Side-chain replacements in a nanobody designed against a desulfoferrodoxin family protein

The target is a desulfoferrodoxin family protein from Eubacteriales.

Target sequence: MLHTQFYVCPVCGNVIYAAGEGAFNCCGISLPPLQPEEPDEAHFMHLELVDGERYVRIAHPMTKSHYISFFACVTSDRVILTKLYPEQNPEVCLPMRGHGWIYAYCNQHGLFRVHV

Starting nanobody, numbered sequentially along the chain: QVQLQESGGGLVQAGESLRLSCAASGGTSKLQRMGWFRQAPGKEREFVASIIIVVELPYAMDFVKGRFTISRDNSKNTLYLQMNSLKPEDTAVYYCAAGRAYRVTDDEENFAYWGQGTQVTVSS

All structures and outcomes here are computational predictions for the binding interface, not measurements.

In the first trial, R100→F/R103→N seems to help predicted binding over the starting design. Both sites lie in the binder's CDR3 loop. R100 rests against the target's H109, whereas the flat phenylalanine ring covers Q108 as well. Position 103 makes only glancing contact before and after. Elsewhere, the binder's Q32 gains a hydrogen bond to the backbone of target Q108, while its A101 stops packing there. Broader coverage may explain the gain, but neither replacement is tested alone. This design becomes the incumbent, the best so far.

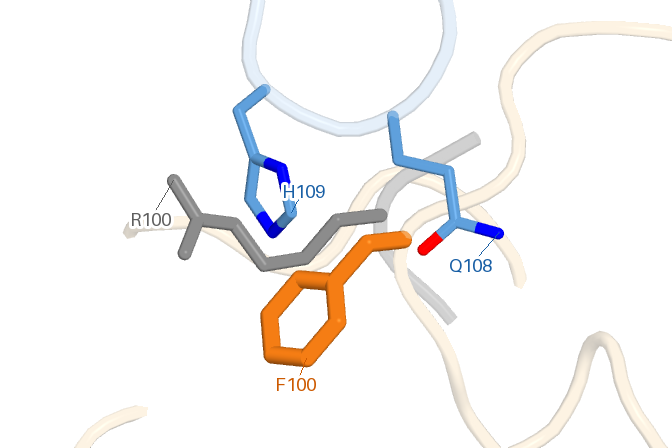
R100→F beside target Q108 and H109, with the old side chain gray, the new one orange and target residues blue. These views use one predicted model apiece and draw its polar contacts as dashes; a bond that most other predictions lack is treated as absent in the text.

Predicted affinity after G99→S/A101→V stands far below that of the incumbent. In CDR3, G99 has no steady contact and A101 only brushes the target's N107 and Q108. The variant cannot be placed reliably on the target. Both replacements add bulk, which may disturb the loop's shape, though the contacts cannot show this. The incumbent stays.

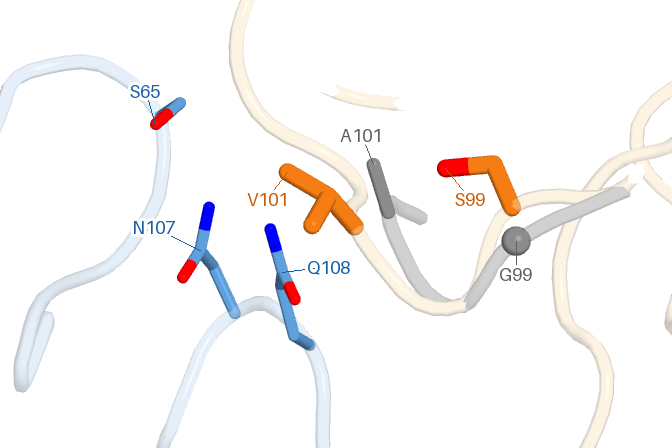
G99→S/A101→V laid onto the earlier design's pose, near target S65, N107 and Q108.

When Y102→R is introduced into the incumbent, modelled binding is greatly weakened. This CDR3 tyrosine packs on the target's V8 and P10, hydrogen-bonds to the V8 backbone, and forms a backbone-to-backbone hydrogen bond with N107. With arginine, no dependable binding arrangement emerges. A flexible, charged chain is probably a poor substitute for a ring on this nonpolar patch, and it is discarded.

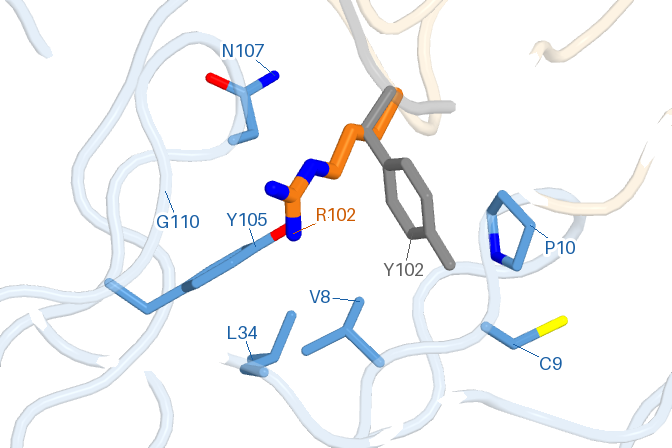
Y102→R among target residues including V8, P10 and N107.

Against the incumbent, F100→T/N103→M likely ties on predicted binding. Threonine trades the ring's packing on target Q108 and H109 for hydrogen bonds to the side chain and backbone of Q108, while the binder's Q32 loses its own bond to that backbone. Methionine, like the asparagine before it, only grazes the target. Polar contacts seem able to offset lost packing here, but the pair is not adopted.

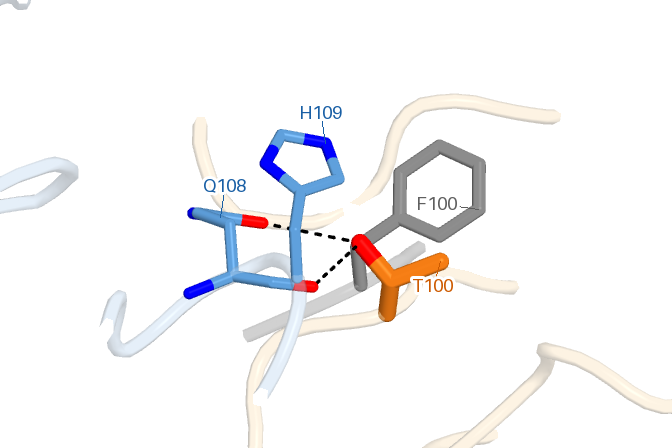
F100→T beside target Q108 and H109.

For L57→F/N110→S, the computed change in binding is an increase. In CDR2, leucine packs on the target's I29, and the larger phenylalanine reaches V11 too, a natural match of nonpolar surfaces. In CDR3, serine gives up the hydrogen bond from N110 to target Q108 and merely skims S65 and Q108. The binder's N103 meanwhile gains a hydrogen bond to target N107. The credit cannot be divided, and both replacements enter the incumbent.

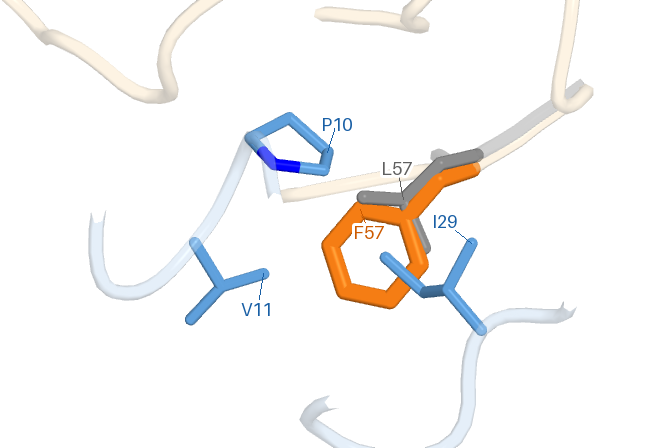
L57→F beside target P10, V11 and I29.

Y102→N appears to hurt predicted binding severely. The tyrosine's contacts with target V8, P10 and N107 give way to a complex too uncertain to read. Asparagine can form hydrogen bonds, but it presumably lacks the reach and nonpolar surface of the ring. The incumbent is retained.

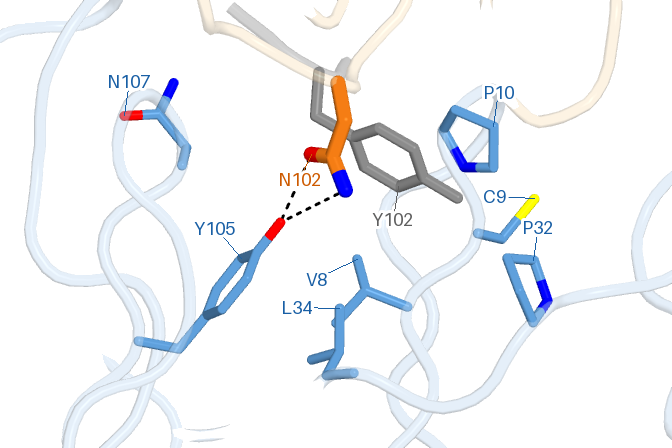
Y102→N among target residues including V8, P10 and N107.

Expected affinity after Y102→I/V104→L falls far short of the incumbent's. The binder's V104, also in CDR3, packs on target P10 and V11 and shares a backbone hydrogen bond with P10. Although both new side chains are hydrophobic, the variant finds no convincing position and is dropped. Losing the tyrosine could account for this by itself, so the effect of leucine remains unknown.

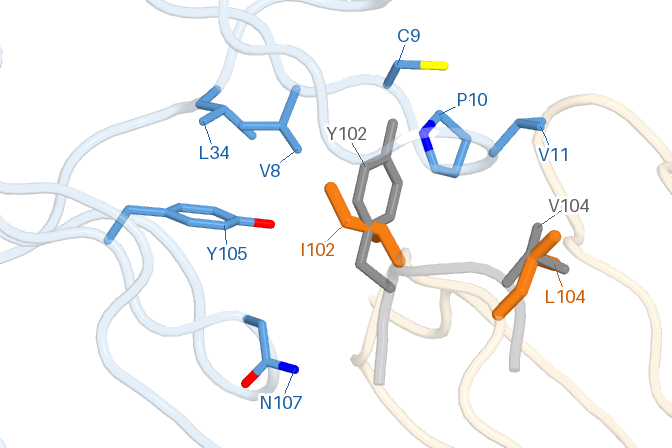
Y102→I/V104→L near target V8, P10, V11 and N107.

With S110→L in the incumbent, predicted binding is weakened. Serine lightly touches the target's S65 and Q108, whereas leucine packs against S65. The added contact brings no benefit, perhaps because a bulky, greasy group covers a polar hydroxyl without offering it a partner. Serine is kept.

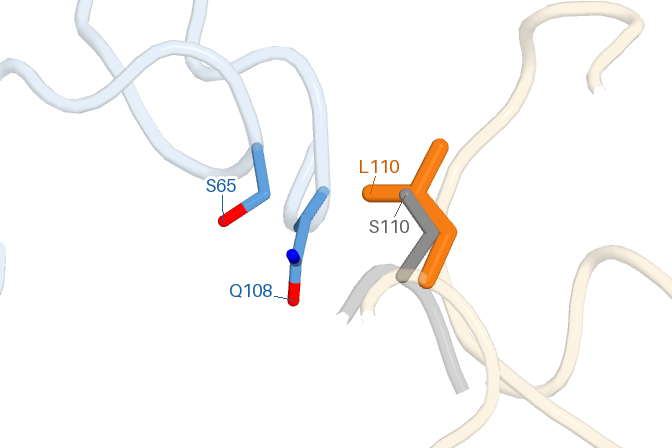
S110→L beside target S65 and Q108.

Compared with the incumbent, F57→L/N103→S is predicted to bind about equally. Leucine keeps the contact with target I29 but loses V11, and serine forfeits the hydrogen bond to target N107, just brushing P10. The binder's Y102 also loses its bond to the backbone of target V8. These losses do not explain a tie, and they caution against crediting the earlier gain to F57 alone. The incumbent stands.

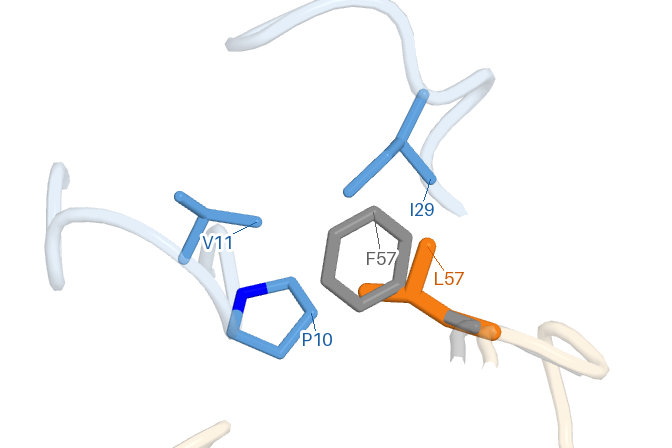
F57→L beside target P10, V11 and I29.

The modelled effect of I52→M/F100→N is a decrease in binding. In CDR2, isoleucine packs on the target's P10, which methionine scarcely reaches. F100 packs on target Q108, whereas asparagine only skirts N107 and Q108. The binder's A101 regains its packing on Q108, but its Q32 loses the hydrogen bond there and its V54 leaves target P32. The interface appears to loosen at several points, with neither replacement singled out, and both are rejected.

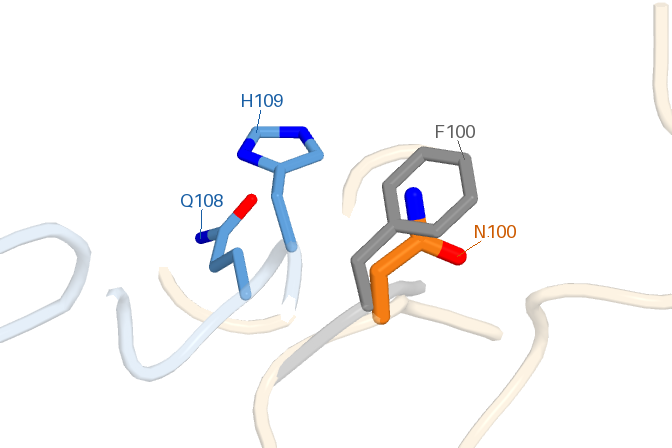
F100→N beside target Q108 and H109.

N103→F looks detrimental to predicted binding. Asparagine's hydrogen bond to the target's N107 is exchanged for packing on P10, S65 and N107. Since variants with serine or methionine here hold level without that bond, its loss is unlikely to be the whole reason. A large, rigid ring may fit poorly among these mostly polar neighbours. Asparagine stays.

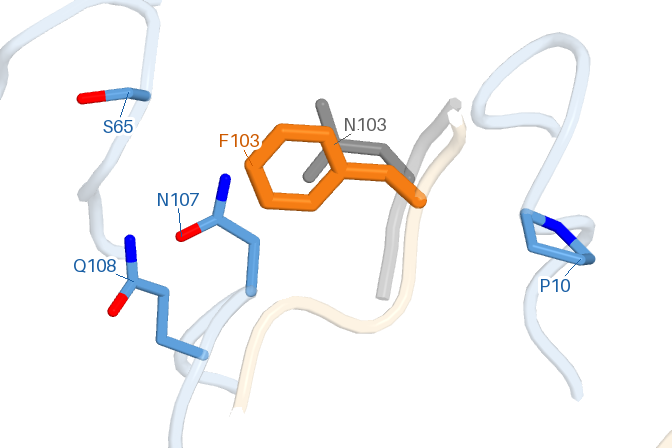
N103→F among target P10, S65, N107 and Q108.

Computed affinity after Y102→P lies far beneath the incumbent's, and no trustworthy complex is obtained. Proline removes the aromatic ring that lies on target V8 and P10. It also restricts the backbone and has no amide hydrogen, which could compromise the pairing with target N107. The replacement is not kept.

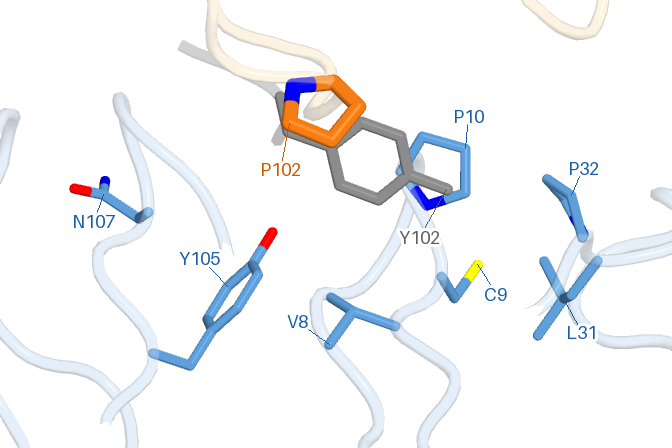
Y102→P among target residues including V8, P10 and N107.

When V54→L/F57→Y is introduced, predicted binding is essentially unchanged. Both CDR2 positions keep their partners: 54 packs on the target's P32, and 57 on V11 and I29. These contacts seem to tolerate a slightly longer aliphatic chain and an added hydroxyl without profiting from them. The incumbent remains.

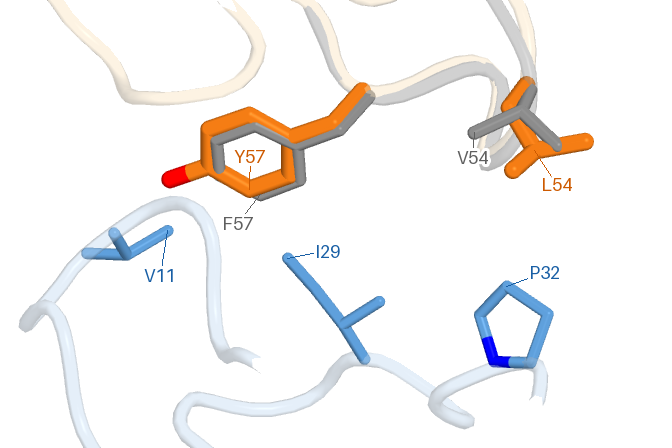
V54→L/F57→Y beside target V11, I29 and P32.

Against the incumbent, Y102→T likely loses heavily on modelled binding. The variant has no well-defined placement, so its contacts cannot be read. Threonine retains a hydroxyl but is presumably too short to cover target V8 and P10 as tyrosine does. It is set aside.

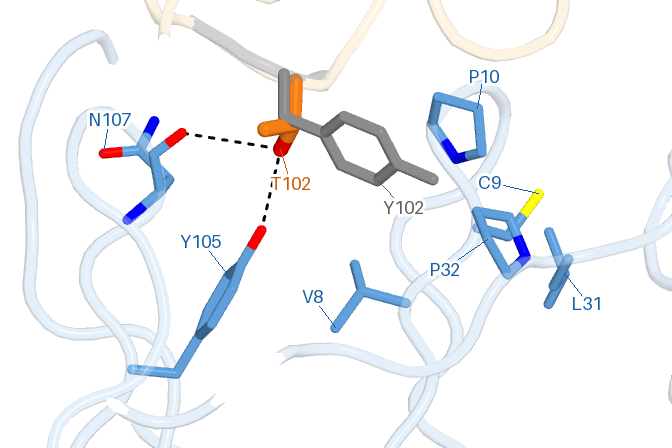
Y102→T among target residues including V8, P10 and N107.

For F57→Y/S110→A, the prediction is no appreciable change in binding. Tyrosine covers the target's V11 and I29 as phenylalanine does, and alanine sits as lightly on S65 and Q108 as serine. This suggests that small size matters more than the hydroxyl at binder position 110. The incumbent is unchanged.

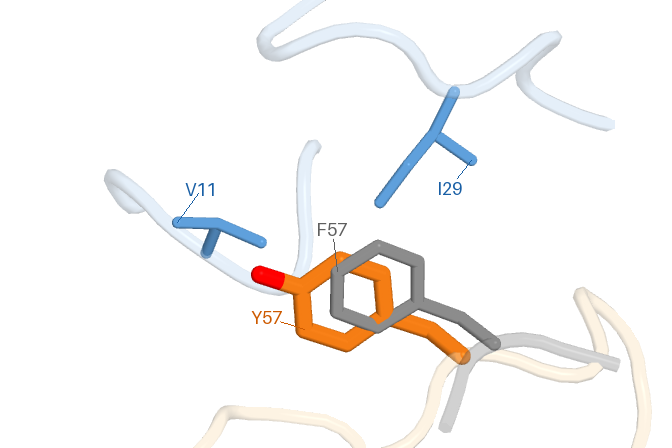
F57→Y beside target V11 and I29.

Q32→F/Y102→P seems to damage predicted binding badly. The binder's Q32, in CDR1, hydrogen-bonds to the backbone of target Q108, which a phenylalanine side chain cannot do, and proline again displaces the ring from target V8 and P10. No reliable complex results. Because Y102→P alone has the same effect, little is learned about position 32, and neither replacement is retained.

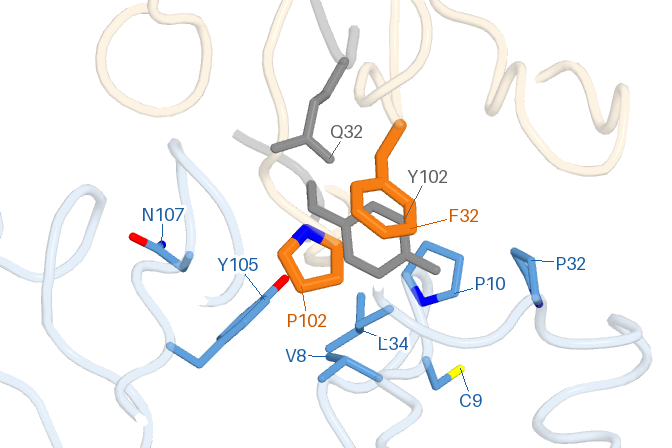
Q32→F/Y102→P, with target residues including V8, P10 and N107.

Predicted affinity after F100→S/Y102→N stands well below the incumbent's, by a large margin. Two CDR3 rings, one on target Q108 and the other on V8 and P10, give way to small polar groups, and the binder's placement becomes uncertain. Y102→N is enough to cause this, so serine cannot be judged separately. The incumbent holds.

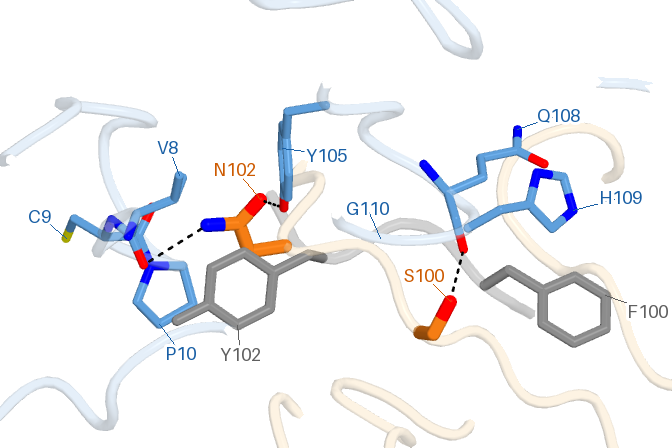
F100→S/Y102→N near target V8, P10, Q108 and H109.

When R33→I is introduced into the incumbent, modelled binding is greatly improved. Neither arginine nor isoleucine at this CDR1 position makes steady contact with the target, and the only change among the contacts is that the binder's Y102 loses its hydrogen bond to the backbone of target V8. The contacts therefore do not explain the gain. A compact hydrophobic residue might support the binding loops better than a long charged one, but that is conjecture. The replacement is carried forward.

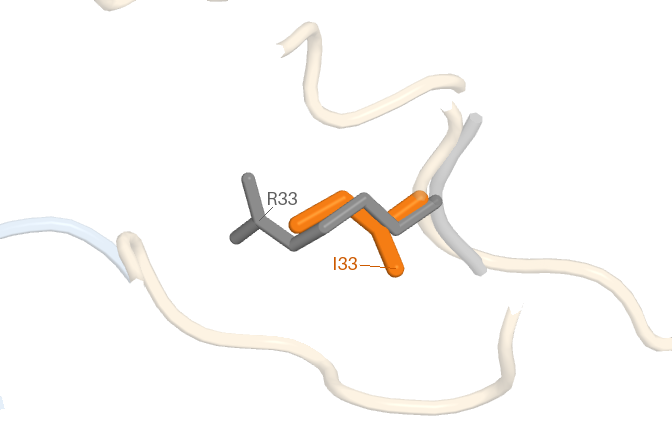
R33→I, with no target residue close enough to be drawn.

The best design overall carries R33→I/L57→F/R100→F/R103→N/N110→S. It is predicted to bind far better than the starting nanobody, and its interface is modelled with confidence.

Final sequence: QVQLQESGGGLVQAGESLRLSCAASGGTSKLQIMGWFRQAPGKEREFVASIIIVVEFPYAMDFVKGRFTISRDNSKNTLYLQMNSLKPEDTAVYYCAAGFAYNVTDDEESFAYWGQGTQVTVSS

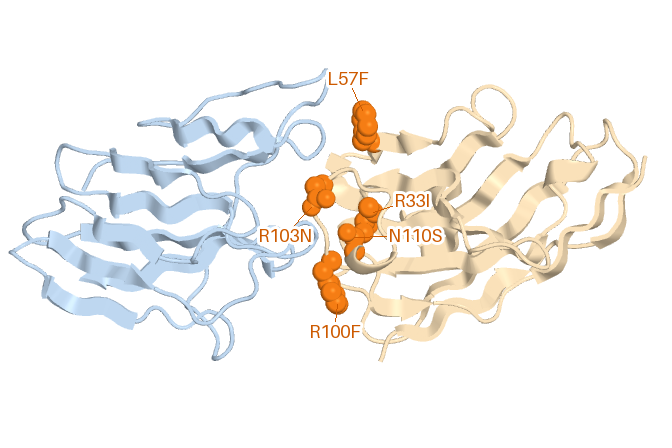
The whole final complex, with the target pale blue, the binder pale orange and the side chains that differ from the start as orange spheres.

For this target, the predictions favor above all a tyrosine at binder position 102, lying on target V8 and P10 and paired through its backbone with N107. Arginine, asparagine, proline and threonine each abolish a reliable fit, although no other aromatic residue is tried. The ring's packing appears to matter more than the hydrogen bond to V8, which the best design lacks. Nearby, the binder's V104 pairs with the backbone of target P10 and packs on V11.

The predictions also favor nonpolar CDR2 side chains on the target's nonpolar loop residues: binder I52 on P10, V54 on P32, V55 on I29 and P32, and F57 on V11 and I29. Leucine at 54 and leucine or tyrosine at 57 appear tolerated. Target Q108 accepts packing from binder F100, or hydrogen bonds from threonine in one paired variant. The best design's polar contacts include a salt bridge from binder K30 to target E37, and hydrogen bonds from binder Q32 to the Q108 backbone and from binder N103 to N107.

Away from direct contact, isoleucine is strongly preferred to arginine at binder position 33. The changes to avoid, according to the predictions, are removing the ring at 102, enlarging 99 and 101 together, and placing phenylalanine at 103 or leucine at 110, where extra packing comes with weaker computed binding.